# Reshaping a nanobody against a Gordonia epoxide hydrolase domain

The surface covered by this nanobody was largely helical, with strands and loops supplying a mixture of aromatic, aliphatic and charged side chains. It belongs to a limonene-1,2-epoxide hydrolase domain-containing protein from Gordonia, and the sequence shown may be one domain of that protein.

Target sequence: MLIELPRPVAEFFDAVNSRDFDALACCLAEDISYHLAVPHPPVTGRTAVVDALRVSLTAADRVSWEPISHLADHDRTFVERVDRFWFGAHEAAIEVTGVFELAGDTIGAIRDYADLDTWRQRKAAALNAARPTDEGDR

Starting nanobody (VHH): QLQLVESGGGLVQAGGSLRLSCTASGSSDYMGWFRQGPGKEREFVASINWITGSTYYVDSVKGRFTISRDNAKNTLYLQMNSLKSEDTAVYYCAAYEVYGKLPKYHWGKGTRVTVSS

Folding the sequences together gives this model.
């Protein structure tokens, strides 16, 4: 690992992991483009990106987006990570590679790559395991 | 097509209470309440995971609002207590899925809540 995470990228992960949406907004450019799942269309604009992440992150009881490795140059950072979501005690995790493009001291674009079919299967399994039972213990 | 029908809005004095209802014609993993105040963008208020029953509230309503459900009637509720003038808005019921990190919504038509001082 040749370079530390650029500050706005590190702050992005800190804000996500604490679900601090004011801090999240501060690390994004006003005109940010975030492909939440390539090749689906991006969410565009700081307010829209924060709103989308607010809804998606709070759909889980707890989250932990954990960077594993990264490569960075002047304008881009490639982050290999695991995004973990909990529904009660039940974890769903998905392997993600994100490309972050900087615009000065903020993030101007994000493109996330992941296997959405694998994610849907793992989330469905975790949600089903977290479903309350009428009879409790058997 | 999923349809959402809200009711329970009205005029109430500050400190008062209202209960909103939303009946859905089908199922969704999440339901929630959003609101749009005068001159403001629509904002998230509260949600419930329809599968687990887990709830989430924005800080401005926590302790005053309670989201709940009746699975048999496929109905979402919002109990609003200690209402403030800042709570004046059109309240929208939403049913949604989250694909990866991308929310996809179905919206109701909204019900107006006016809090007078």
């Amino acid at each position: 690992m040749l370079i530390e995470l650029p500050r706005p990228v590190a702050e992005f992960f800190d804000a996500v992991n604490s679900r601090d949406f004011d801090a999240l907004a501060c690390c994004l450019a006003e005109d940010i483009s975030y492909h939440l799942a390539v090749p689906h269309p991006p969410v565009t604009g700081r307010t829209a990106v924060v709103d989308a992440l607010r809804v998606s992150l709070t759909a889980a009881d707890r989250v932990s987006w954990e960077p594993i490795s990264h490569l960075a140059d002047h304008d881009r950072t490639f982050v290999e990570r695991v995004d973990r979501f909990w529904f009660g005690a039940h974890e769903a995790a998905i392997e993600v590679t994100g490309v972050f493009e900087l615009a000065g001291d903020t993030i101007g674009a994000i493109r996330d790559y992941a296997d959405l079919d694998t994610w849907r299967q793992r989330k469905a399994a975790a949600l089903n395991a977290a479903r309350p039972t009428d009879e409790g213990d058997r | 097509q999923l349809q959402l029908v809200e009711s329970g809005g009205g005029l109430v004095q500050a400190g008062g209470s209202l209960r909103l209802s939303c009946t859905a014609s089908g199922s969704s993993d999440y339901m929630g309440w959003f609101r749009q105040g005068p001159g403001k963008e629509r904002e998230f208020v509260a949600s419930i995971n329809w599968i687990t029953g887990s709830t989430y509230y924005v800080d401005s309503v926590k302790g005053r609002f309670t989201i709940s459900r009746d699975n048999a009637k496929n109905t979402l509720y919002l109990q609003m207590n200690s209402l403030k003038s800042e709570d004046t808005a059109v309240y929208y019921c939403a049913a949604y899925e989250v694909y990866g990190k991308l929310p996809k919504y179905h919206w109701g038509k909204g019900t107006r809540v006016t809090v007078s001082s």

All structures and effects described here were predicted by computation and judged at the interface, not measured. Residues are numbered sequentially along each chain, not by an antibody scheme.

In the starting model, nanobody F34, Y96, P103 and Y105 gathered around target V55, while nanobody residues 98 to 102 reached target L36, S56, W65, W119 and K123, among others. Each mutant was built from and compared with the reference, meaning the best design so far.

## Mutant 1: Y30->R, K101->T

As a result of Y30->R and K101->T, predicted affinity fell sharply. Nanobody Y30 had rested on target A59 and hydrogen-bonded to its backbone, while K101 had formed salt bridges with target D83 and D112. The mutant could not be placed reliably on the target, so its contacts were unknown and neither mutation could be singled out.

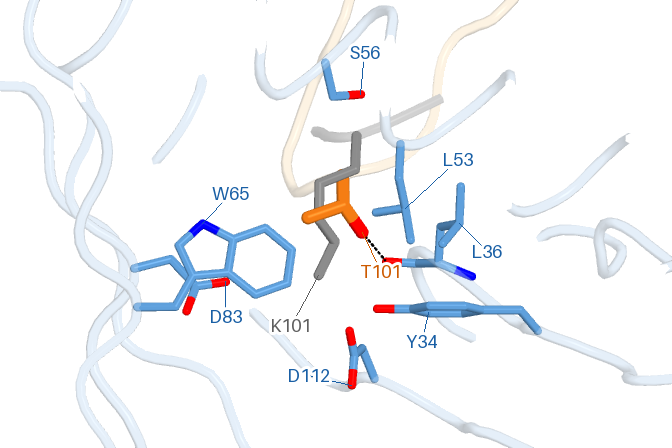
K101->T near target W65, D83 and D112, with the old side chain gray, the new one orange and target residues blue. The close-ups each come from a single predicted structure, whose polar contacts are dashed; some don't hold up in repeat predictions, and the text doesn't count them.

## Mutant 2: L102->D

The modelled interaction between the target and the L102->D variant suffered badly. The leucine had lain against target L36, whereas the aspartate found no lasting partner. The nanobody shifted, losing hydrogen bonds from Y30 to target A59 and from V98 to target K123, though gaining contacts elsewhere. A charged side chain probably suited this hydrophobic spot poorly.

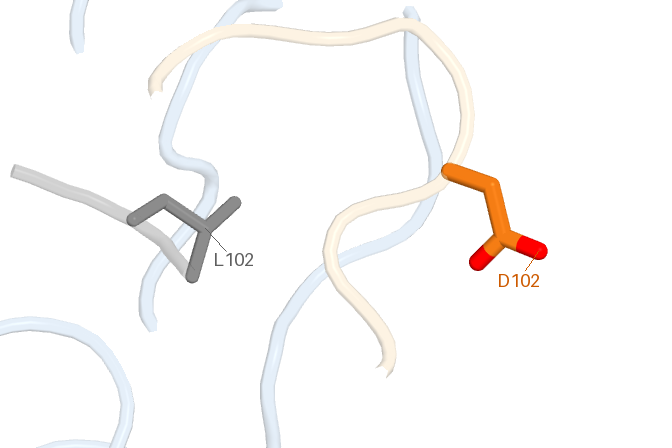
L102->D, with the old nanobody laid onto the new pose.

## Mutant 3: Y30->W

Introducing Y30->W was predicted to lower binding greatly. No dependable pose emerged. Tryptophan lacks the hydroxyl of tyrosine and is bulkier, so it may have fitted poorly beside target A59, but there were no reliable new contacts to confirm this.

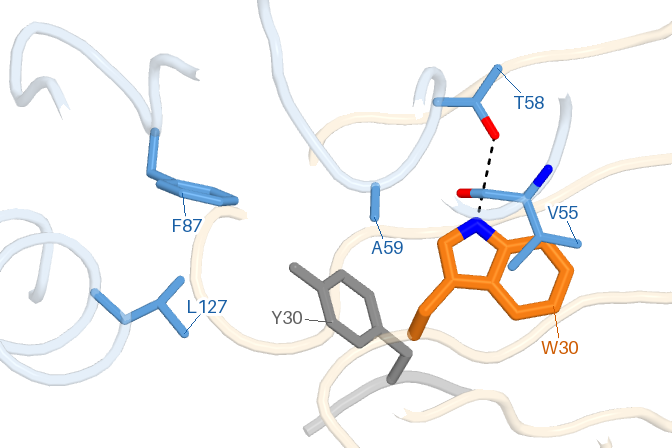
Y30->W beside target T58, A59 and F87.

## Mutant 4: D29->E, Y30->R, Y56->F

With D29->E, Y30->R and Y56->F, computed affinity dropped steeply. In the reference, nanobody D29 grazed target L127, Y30 met target A59, and Y56 leaned on target T58. The mutant's placement was uncertain. Arginine at position 30 had now appeared in two poor mutants, which made it a suspect, although it was never tested alone.

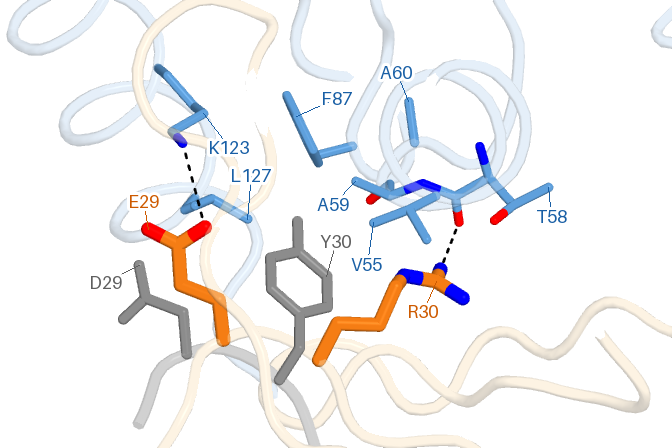
Y30->R and D29->E near target A59, F87, K123 and L127.

## Mutant 5: I51->W, S54->N, Y56->T

The predicted interaction with the I51->W, S54->N and Y56->T variant was far weaker. Nanobody I51 had contacted target L127 and R131, S54 had hydrogen-bonded to target D61, and Y56 had covered target T58. Without a trustworthy new pose, the contacts could not explain the loss.

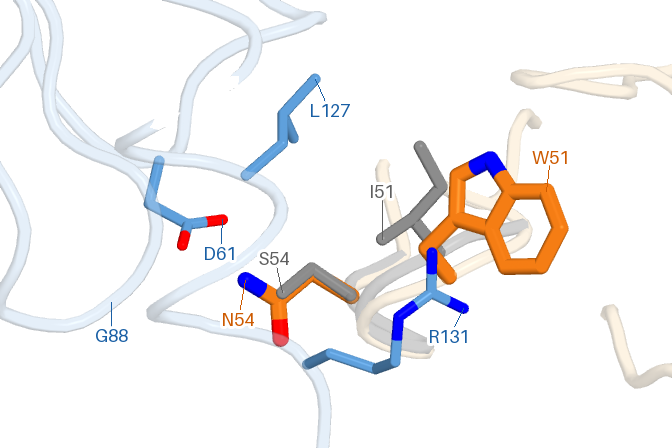
I51->W and S54->N near target D61, L127 and R131, with the mutant laid onto the earlier design's pose.

## Mutant 6: K101->A

Introducing K101->A raised predicted binding. The lysine had paired with target D83 and D112, but it also sat close to the positive charge of target R81. Alanine gave up the salt bridges while keeping the contact with target W65 and the backbone hydrogen bond to target S56. Elsewhere, nanobody D29 gained a salt bridge with target K123, and the V98 backbone bonded to target W119.

Repulsion and the cost of stripping water from lysine may have outweighed its salt bridges. This mutant became the reference.

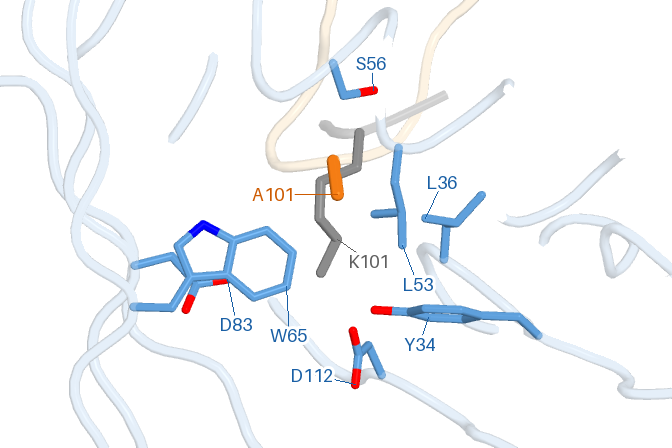
K101->A among target S56, W65, D83 and D112.

## Mutant 7: T52->I, Y56->L, G100->M

As a result of T52->I, Y56->L and G100->M, expected affinity decreased greatly. Nanobody T52 and Y56 had touched target A130 and T58, respectively, while G100 only brushed target F85, L116 and W119. The model settled on no convincing arrangement, leaving the cause unresolved.

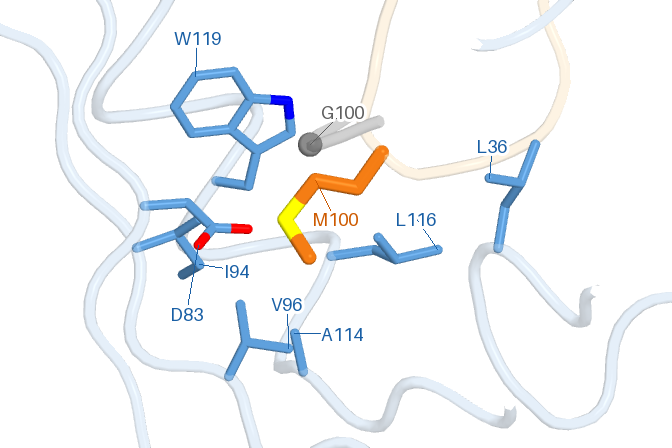
G100->M near target I94, V96, L116 and W119.

## Mutant 8: Y30->F, P103->V

The modelled interaction between the target and the Y30->F, P103->V variant benefited. Nanobody F30 lost the hydrogen bond to target A59 but stayed against that residue and also reached target F87. V103 settled onto target V55 and S56, which proline had only skimmed. Closer nonpolar packing at either site could explain the gain. Both mutations were carried into the new reference.

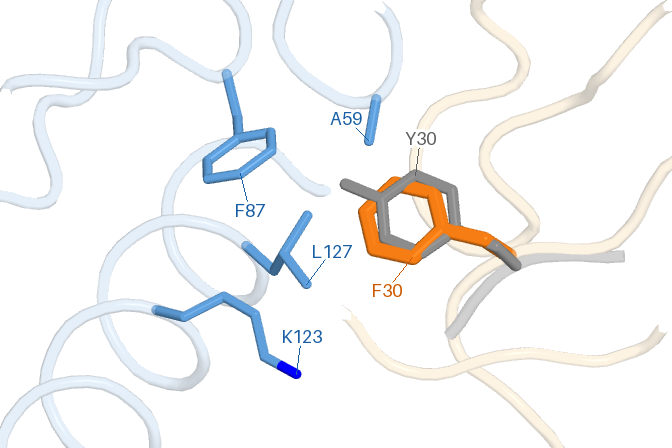
Y30->F beside target A59 and F87.

## Mutant 9: G100->Y

Introducing G100->Y lowered predicted binding sharply. Where glycine had made little contact, tyrosine lodged among target W65, D83, F85, I94, V96 and W119 and hydrogen-bonded to target R81 and D83. However, nanobody A101 lost its backbone bond to target S56, Y99 left target L116, and Y56 left target R54. Filling this pocket may have strained the surrounding loop, a cost that a richer set of contacts can conceal.

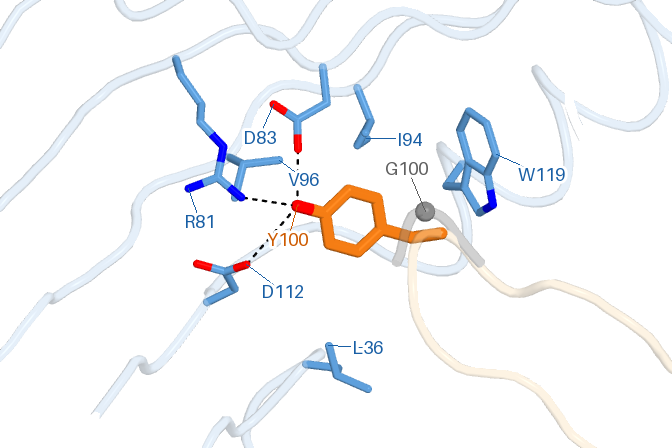
G100->Y among target R81, D83, I94, V96 and W119.

## Mutant 10: N49->S, V98->Y

With N49->S and V98->Y, computed affinity fell far below that of the reference. Nanobody position 49 made only glancing contact before and after. Y98 kept the valine's contact with target S56 and spread onto target A59, F85, F87, W119 and K123, but the bond from nanobody A101 to target S56 disappeared again. The larger ring may have displaced the loop, although its effect was not isolated.

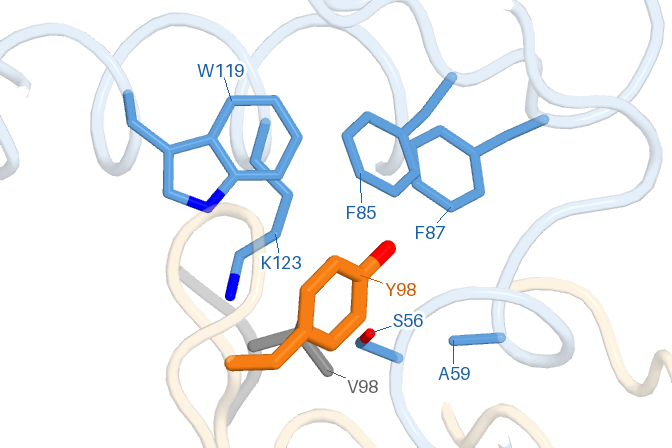
V98->Y among target S56, F85, F87, W119 and K123.

## Mutant 11: G100->Y, A101->T, K104->Y

The predicted interaction with the G100->Y, A101->T and K104->Y variant improved. Nanobody Y100 filled the same pocket as in mutant 9, again bonding to target R81 and D83, and now also reached target L116. T101 lacked alanine's backbone bond to target S56 but fitted against target L53, S56 and W65. Position 104 hardly met target H40 as either lysine or tyrosine.

The tyrosine that was harmful alone thus belonged to a favorable combination. Threonine's packing plausibly compensated for the lost bond, though a contribution from Y104 could not be excluded. This triple mutant became the reference.

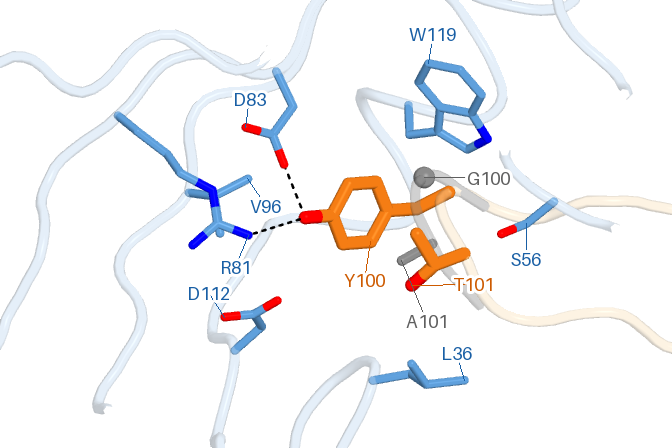
G100->Y and A101->T near target S56, R81, D83 and W119.

## Mutant 12: N49->Y, Y99->F, L102->Y

Introducing N49->Y, Y99->F and L102->Y was predicted to weaken binding severely. Nanobody N49 had been in marginal contact, Y99 had lain along target R120, and L102 had nestled against target L36, A37 and H40. The added rings at positions 49 and 102 may have crowded the interface, but the pose was too uncertain to tell.

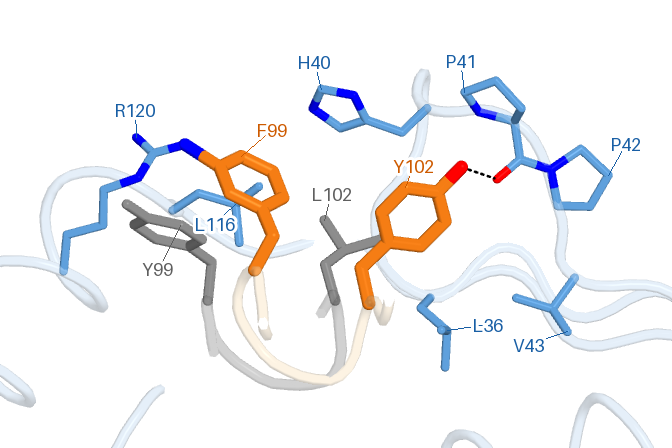
L102->Y and Y99->F near target L36, H40, L116 and R120.

## Mutant 13: N49->L, I51->E, Y100->P

As a result of N49->L, I51->E and Y100->P, modelled affinity decreased steeply. Nanobody L49 gained packing against target F87 and L127, while E51 traded isoleucine's packing for a salt bridge with target R131. P100 still touched target F85, I94 and W119 but lost the rest of the pocket, including the hydrogen bonds. Nanobody D29 also lost its salt bridge with target K123. These losses apparently outweighed the gains.

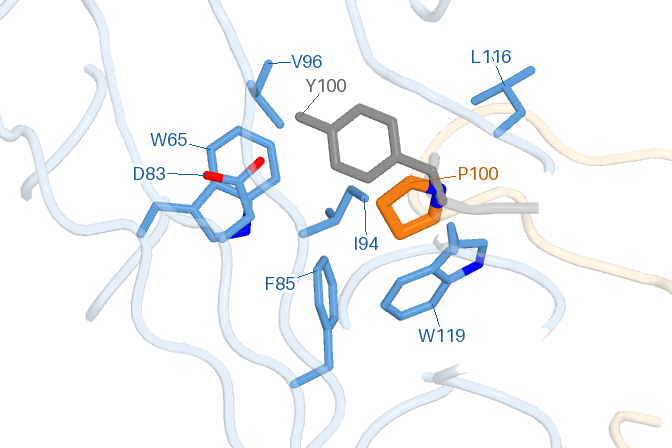
Y100->P among target W65, D83, F85, I94 and W119.

## Mutant 14: F30->M, Y96->M

The computed interaction between the target and the F30->M, Y96->M variant suffered. Nanobody M30 retained target A59 but not F87, and M96 stayed on target V55. Despite some new contacts elsewhere, nanobody D29 parted from target K123 and L127, and F34 from target V55. Flexible methionines may have supported this region less well than rigid rings.

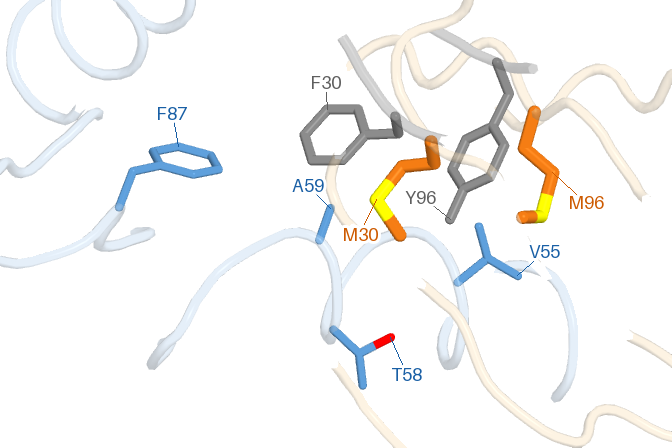
F30->M and Y96->M near target V55, A59 and F87.

## Mutant 15: F30->Y, Y100->G, T101->N

Introducing F30->Y, Y100->G and T101->N greatly reduced predicted binding. Nanobody Y30 recovered its bond to target A59 but lost target F87. N101 kept threonine's partners, added target L36 and hydrogen-bonded to target S56. Meanwhile, G100 left the pocket nearly empty, and nanobody E97 lost its salt bridge with target K123. The new hydrogen bonds seemingly could not repay these losses.

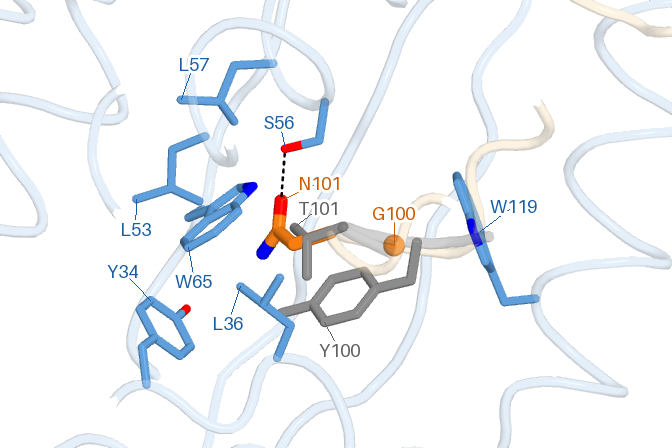
Y100->G and T101->N near target L53, S56, W65 and W119.

## The best design and what the target wants

The best design was mutant 11, with far better predicted binding than the starting nanobody. Relative to the start, it carried Y30->F, G100->Y, K101->T, P103->V and K104->Y.

Final nanobody: QLQLVESGGGLVQAGGSLRLSCTASGSSDFMGWFRQGPGKEREFVASINWITGSTYYVDSVKGRFTISRDNAKNTLYLQMNSLKSEDTAVYYCAAYEVYYTLVYYHWGKGTRVTVSS

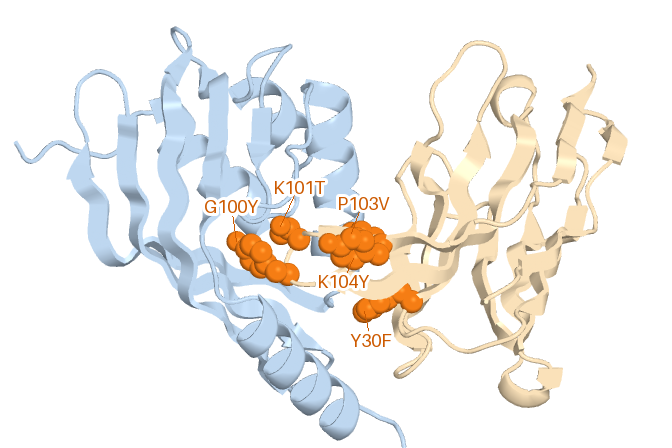
The whole final complex, with the target pale blue, the nanobody pale orange and side chains that differ from the start as orange spheres.

The predictions favored a tyrosine at nanobody position 100, with its ring among target W65, F85 and W119 and hydrogen bonds to target R81 and D83, but only when accompanied by T101 and Y104. At position 101 they preferred a small, uncharged side chain to lysine. Around this core they favored moderately sized nonpolar residues: F30 against target A59 and F87, L102 against the target L36 loop, and V103 against target V55 and S56. Nanobody aromatics at 34, 44, 96 and 105 surrounded target V55, while D29 and E97 paired with target K123.

The clearest things to avoid, each tested alone, were tryptophan at nanobody position 30, aspartate at 102, and tyrosine at 100 without its companion mutations. Arginine at 30, tyrosine at 98 or 102, and replacements at 51 or 56 were disfavored only in combinations, so those warnings are less certain.